The starting design is an 81-residue minibinder that lays two helices against a surface made largely of strands and loops on the glycine cleavage system H protein of Kocuria rhizophila.

Target sequence: MTNIPAELAYTAEHEWVQDLSEDSTFKVGITDHAQSELGEVVFVQLPEVGDTVTAGDVVGEIESTKSVSDLFAPVTGEIVSVNDELADNPGLLNEAPYEAGWLFTVRVESQDATAQLLDAQAYQQLLD

Starting binder sequence: GLSEEERRRRLRELIEILKEIRVGRKIRTEARIAAAERELARAGGAEAERIAIRIDRLERFKERSQIQLTRMIEKLRRELQ

This is the structural model for those sequences.
């Protein structure tokens, strides 16, 4: 059974987005569904702090023993922080996708930056 | 947990997987850069600037992923000793 926290926003690419409620900054990770589909994650390429990204850009990559998946920017903005623990411990994506397995944070400029994101119910319907 | 033999077997398997990832990422990223460079040659203004930014990101991804994967492989080889 896939865990879909009710308070997060989501993309059709199986990423979650959390409003950090400060400085127009959002935390990004992959969903429990995504980590389950990937299998054992062995390598993660993250964007660099200071990168400007556009929603839909490829900004990284997640590689598992089974497959390769591009990581897309869920929103347009500037990368503020990245999860440096994933370099040596990529399995955090499997173990705790919503907690220790976060990917990066993004500061947005537009008030409408998250307008196209899905709520938990819409994301659940996508998985059904 | 795992027996020492099972642990060593798992480490060898992971090393081989990471080696394959390192080669595949280099090839794929180089192809993406080449394609973007062709796009840049035909672009101007703001579009050219966006493409140049994308190429720079891809070049950095290529370099950093090669370094990271090499370090991961070396670390696992040391654990195998």
């Amino acid at each position: 059974m896939t865990n879909i926290p009710a308070e997060l926003a989501y993309t059709a690419e199986h990423e979650w987005v959390q409003d950090l409620s400060e400085d127009s900054t959002f935390k990004v990770g992959i969903t429990d569904h995504a980590q389950s589909e990937l299998g054992e994650v062995v390598f993660v390429q993250l964007p660099e702090v200071g990168d400007t990204v556009t929603a839909g850009d490829v900004v990284g990559e997640i590689e598992s023993t089974k497959s390769v998946s591009d990581l897309f920017a869920p929103v347009t903005g500037e990368i503020v922080s990245v999860n440096d623990e994933l370099a040596d411990n990529p399995g955090l994506l499997n173990e705790a996708p919503y907690e220790a397995g976060w990917l990066f944070t993004v500061r947005v400029e537009s008030q409408d930056a998250t307008a196209q994101l899905l709520d938990a119910q819409a994301y659940q319907q996508l998985l059904d | 947990g795992l027996s020492e033999e099972e642990r060593r077997r798992r480490l060898r398997e992971l090393i081989e997987i990471l080696k394959e990832i390192r080669v595949g990422r280099k090839i794929r990223t180089e192809a993406r850069i080449a394609a973007a460079e062709r796009e840049l040659a035909r672009a101007g203004g703001a579009e050219a600037e966006r493409i140049a930014i994308r190429i720079d990101r891809l070049e950095r991804f290529k370099e950093r992923s090669q370094i990271q994967l090499t370090r991961m492989i070396e670390k696992l080889r040391r654990e195998l000793q």

On the binder's first helix, L14 and L18 rest on target V42, while R25, R28 and R32 form salt bridges with an acidic patch made of target E61, E63 and D70. On its second helix, Q68, L69 and M72 gather around target F43, F61 lies over target Q45 and its neighbours, and arginines reach target E48, D51 and D57. Every structure and binding effect here is computed, not measured. Each round is compared with the baseline, meaning the best design so far.

In round 1, what R25P/R60I does, basically, is cut predicted binding sharply. R25 had a salt bridge with target E61 and a hydrogen bond to target Q45, whereas proline only grazes that area. I60 gives up the salt bridges with target E48 and D51. Proline may also distort the first helix, but the two replacements can't be judged separately.

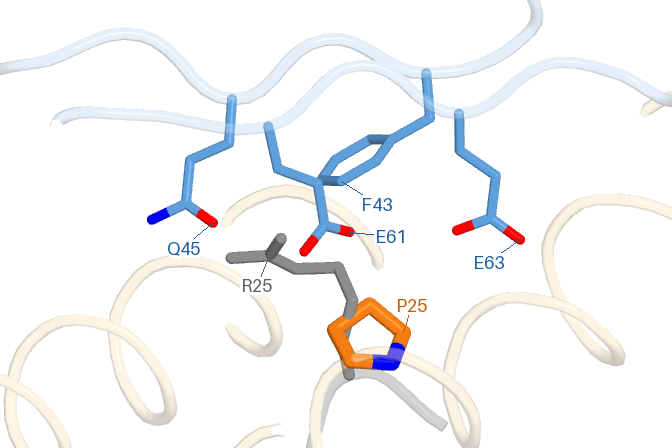
R25P beside target F43, Q45, E61 and E63, with the old side chain gray, the new one orange and target residues blue. In every panel, a dashed line is a polar contact in that particular model; the text follows the consensus of the predictions, so the two can differ.

Round 2 applies I17Q/R32F/L69Y, which is predicted to be very detrimental to binding. The original side chains met target T65, D70 and F43, respectively. The variant can't be placed reliably on the target, so there are no trustworthy new contacts to explain the drop.

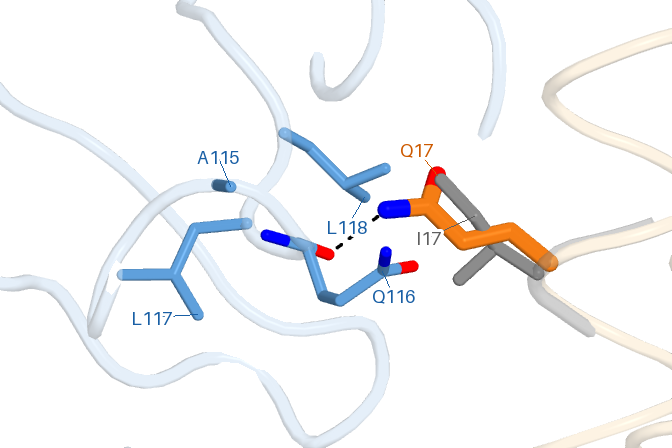
I17Q, with the old binder laid onto the new pose, near target A115, Q116, L117 and L118.

Round 3 evaluates R25H/R54K/R57N, and the result is modelled to bind about as tightly as the baseline, which stays. H25 loses the salt bridge with target E61. N57 loses the one with target D57 but keeps a hydrogen bond to the backbone of target T52, and K54 just brushes target D57. New contacts, such as binder I21 against target F43, may compensate.

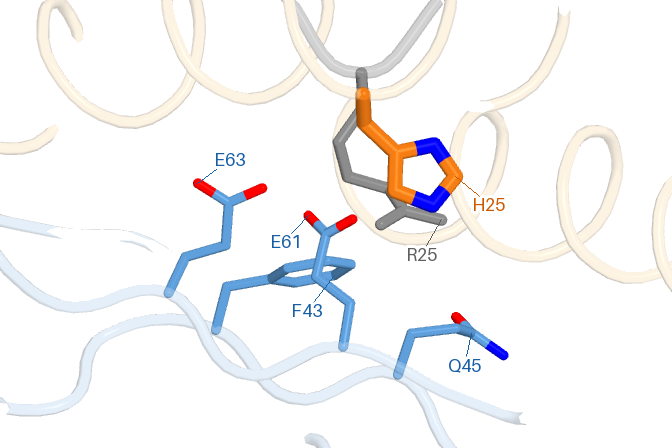
R25H with target F43, Q45, E61 and E63.

After I21D/R60N/Q68V in round 4, predicted affinity falls steeply, and no dependable pose emerges. I21 used to lie against target E63, so an aspartate there could be repelled. R60's salt bridges and Q68's hydrogen bond to the backbone of target V44 are also at stake, so the cause stays open.

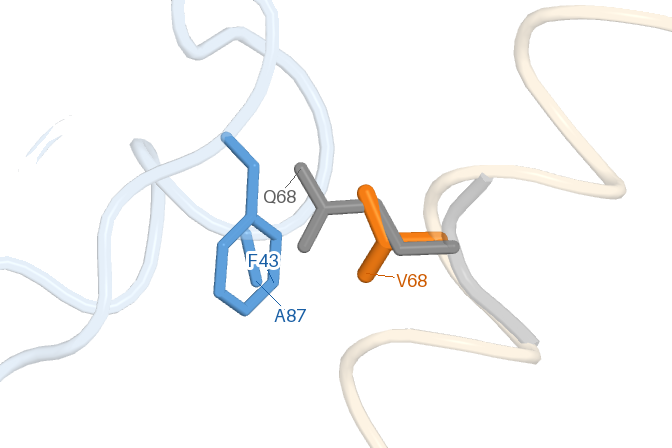
Q68V, with the old binder overlaid on the new pose, beside target F43 and A87.

What R10E/L18Y/R28N does in round 5 is greatly reduce computed binding. Y18 finds a hydrogen bond to the backbone of target V42, but E10 loses the salt bridge with target E40, and N28 loses those with target E61 and E63. Taking positive charge away from such an acidic surface is a plausible cause.

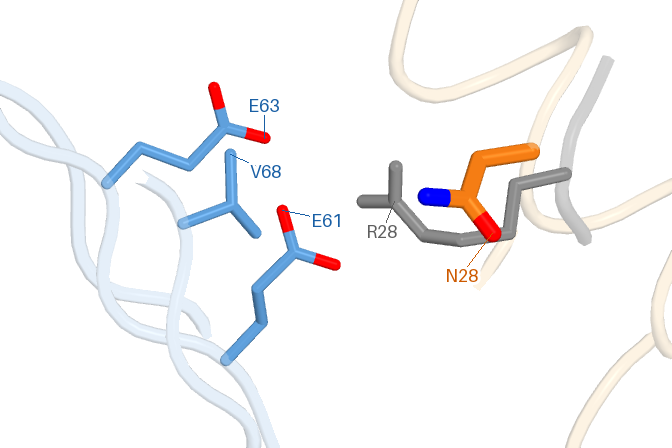
R28N with target E61, E63 and V68.

Applied in round 6, I21V/R32Y is predicted to harm binding badly. V21 still touches target E63. Y32 sits on target V58 and hydrogen bonds to target D70, replacing a salt bridge, while binder R28 shifts a salt bridge from target E63 to D70. A neutral hydrogen bond may be a poor substitute for R32's charge, though the smaller valine could contribute.

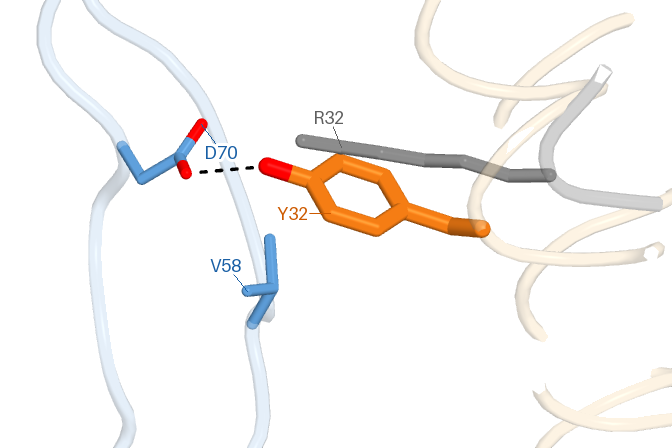
R32Y with target V58 and D70.

Round 7 tests I21N alone, giving a binder expected to be looser than the baseline. Asparagine keeps the contact with target E63 and even adds a hydrogen bond, but binder L18 leaves target V42 and binder R25 leaves target Q45. The spot seems to suit a hydrophobic side chain, perhaps because a polar one must shed water to fit.

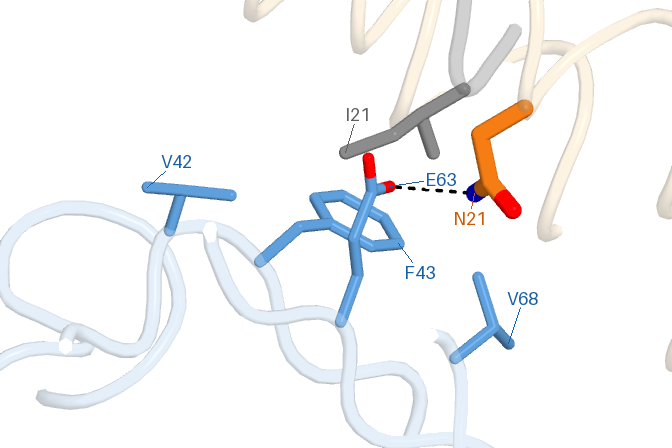
I21N among target V42, F43, E63 and V68.

With F61M in round 8, predicted affinity increases, and this becomes the baseline. Phenylalanine covered target Q45, P47, V59 and G60. Methionine lets go of P47, keeps the rest and adds a backbone hydrogen bond with Q45. Its flexible side chain may settle more easily against these strands than a rigid ring does.

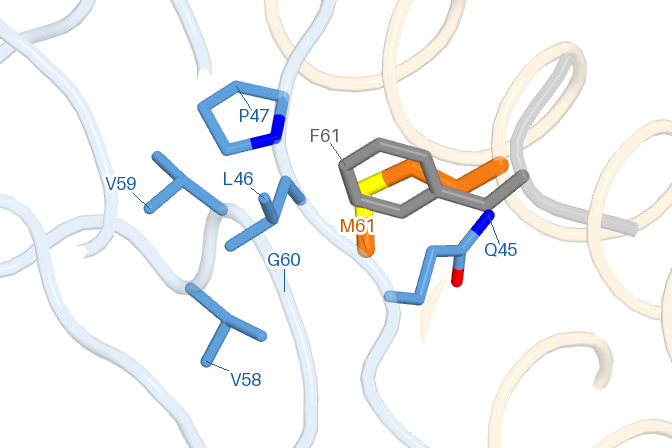
F61M with target Q45, L46, P47, V58, V59 and G60.

In round 9, R54K/R57N basically leaves predicted binding where it was, and isn't kept. Position 54 only skims target D57 either way. N57 loses the salt bridge with that aspartate but holds on to target D51 and T52. Binder R50 now pairs with target D57, which may cover the loss.

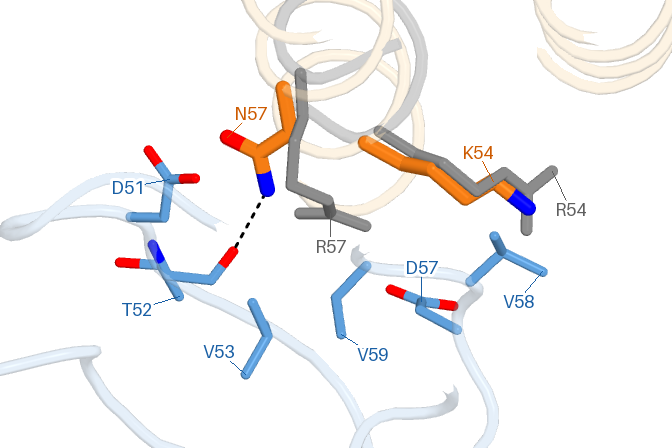
R57N and R54K with target D51, T52, V53, D57, V58 and V59.

Round 10 brings R25L/R28W/R50N, predicted to be highly detrimental to binding. R25 and R28 both paired with target E61, R28 also reached target E63, and R50 hardly met the target. Hydrophobic replacements probably suit that acidic patch poorly, but the new pose is too uncertain to confirm it.

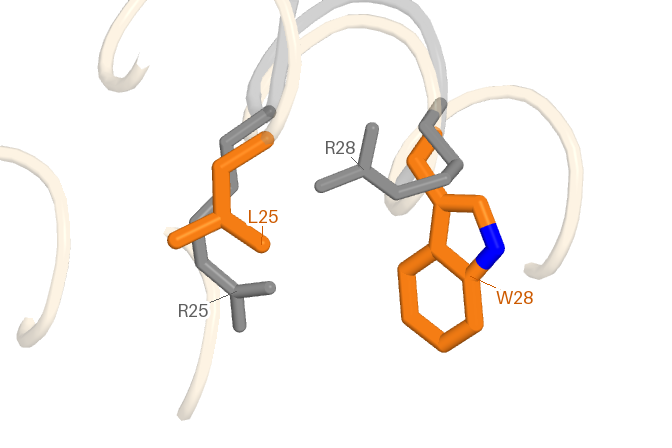
R25L and R28W, with the old binder laid onto the new pose and no target residue close enough to draw.

R25Y/R32V/R60Y is up in round 11, and the modelled binder is far looser than the baseline. Y25 hydrogen bonds to target Q45 and Y60 to target E48, but V32 makes no lasting contact, and all three positions lose their salt bridges. Again, neutral contacts apparently can't make up for so much lost charge.

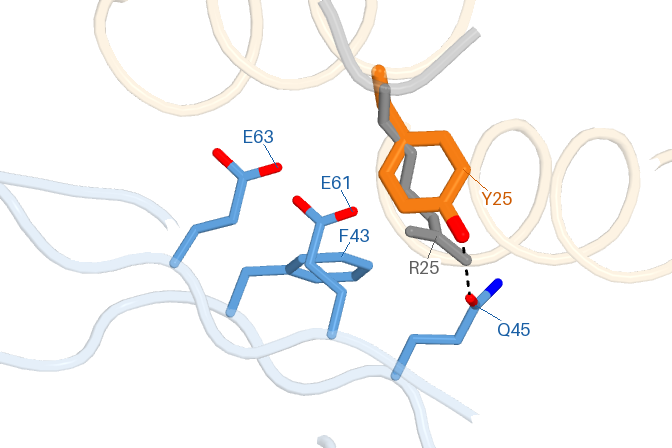
R25Y with target F43, Q45, E61 and E63.

Following E39K in round 12, computed affinity is roughly maintained, and the baseline stays. This first-helix position has no stable target contact before or after, which suggests that extra positive charge does little without a partner in reach.

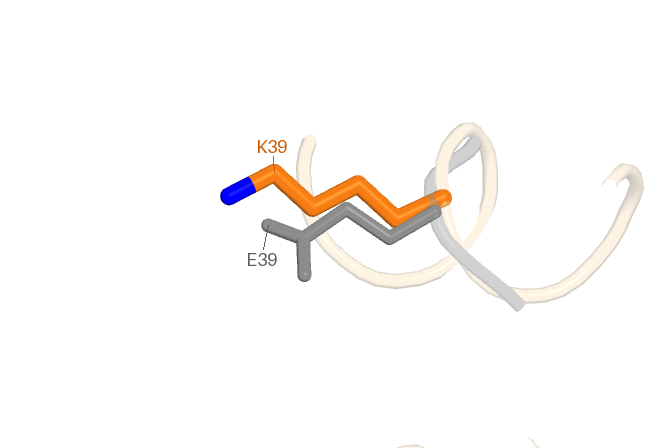
E39K, with no target residue near enough to show.

What K19R/R32K does in round 13 is reduce predicted binding. Position 19 is off the interface in both versions, while K32 loses arginine's contact with target V58 and its salt bridge with target D70. Net charge is unchanged, so arginine's reach and broad charged tip probably matter at 32, although that replacement isn't tested alone.

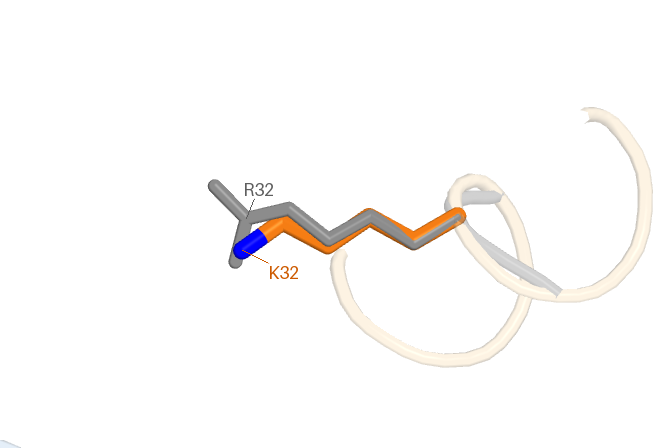
R32K, with the old binder overlaid on the new pose and no target residue within drawing range.

Applied in round 14, R25H/I27A/R57N is predicted to benefit binding, and all three replacements join the baseline. H25 rests on target E61 without the former salt bridge, and N57 keeps its contacts with target D51 and T52. Binder R54 takes over the salt bridge with target D57, and binder I53 settles on target T52. Position 27 stays out of contact. Rounds 3 and 9 combined R57N with R54K for no gain, so retaining R54 may help, but no single replacement can take the credit.

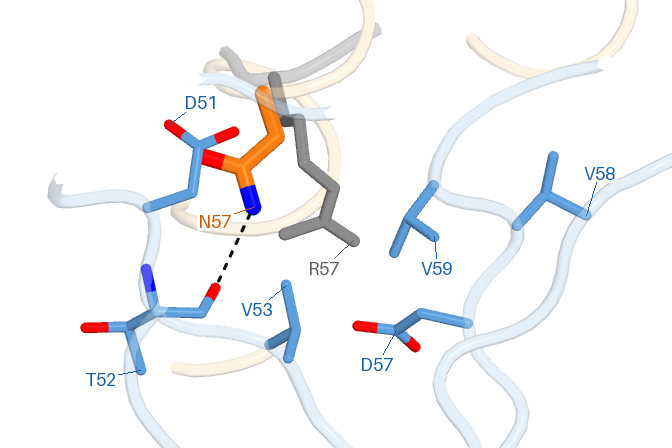
R57N with target D51, T52, V53, D57, V58 and V59.

Round 15 evaluates S65G/Q68R on the second helix, giving a slightly tighter predicted binder that is carried forward. Glycine gives up most of serine's contact with target Q45. R68 stays on target F43 and restores the hydrogen bond to the backbone of target V44 seen in the starting design. Binder H25 now hydrogen bonds to target Q45, and binder M72 returns to target F43. Either replacement could be behind the small gain.

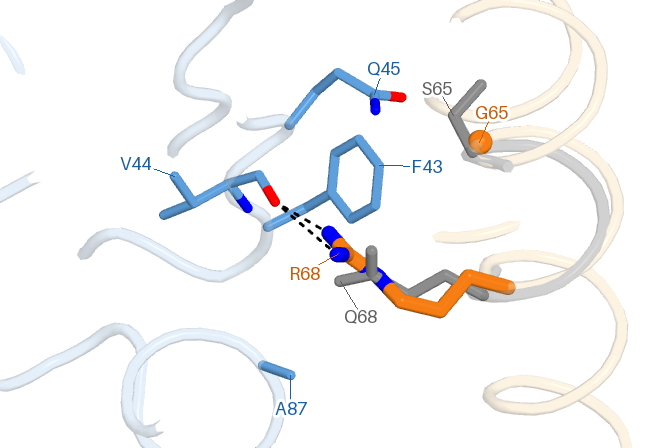
Q68R and S65G with target F43, V44, Q45 and A87.

The best design overall is therefore R25H/I27A/R57N/F61M/S65G/Q68R, which has a confidently modelled interface and is predicted to bind far better than the start.

Its sequence: GLSEEERRRRLRELIEILKEIRVGHKARTEARIAAAERELARAGGAEAERIAIRIDNLERMKERGQIRLTRMIEKLRRELQ

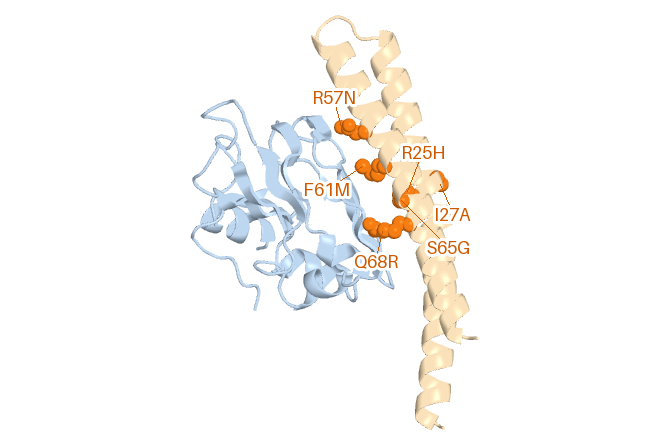
The whole final complex, with the target pale blue, the binder pale orange and side chains that differ from the start as orange spheres.

For this target, the predictions favor hydrophobic packing flanked by well-placed arginines. On the binder, that means L14 on target V42, and I21, L69 and M72 around target F43. Methionine at 61, over target Q45, V59 and G60, is the one gain traced to a single replacement. Among the binder's arginines, R28 pairs with target E61 and E63, R32 with target D70, R54 with target D57, and R60 and R64 with target E48. Binder H25, N57 and R68 supply hydrogen bonds to target Q45 and the backbones of target T52 and V44, respectively, so positions 25 and 57 can do without arginine.

The predictions argue against a polar residue at binder position 21. With less certainty, since those replacements came in groups, they also disfavor proline or large hydrophobic residues at 25, and giving up arginine at 28, 32 or 60, even for lysine in the case of 32.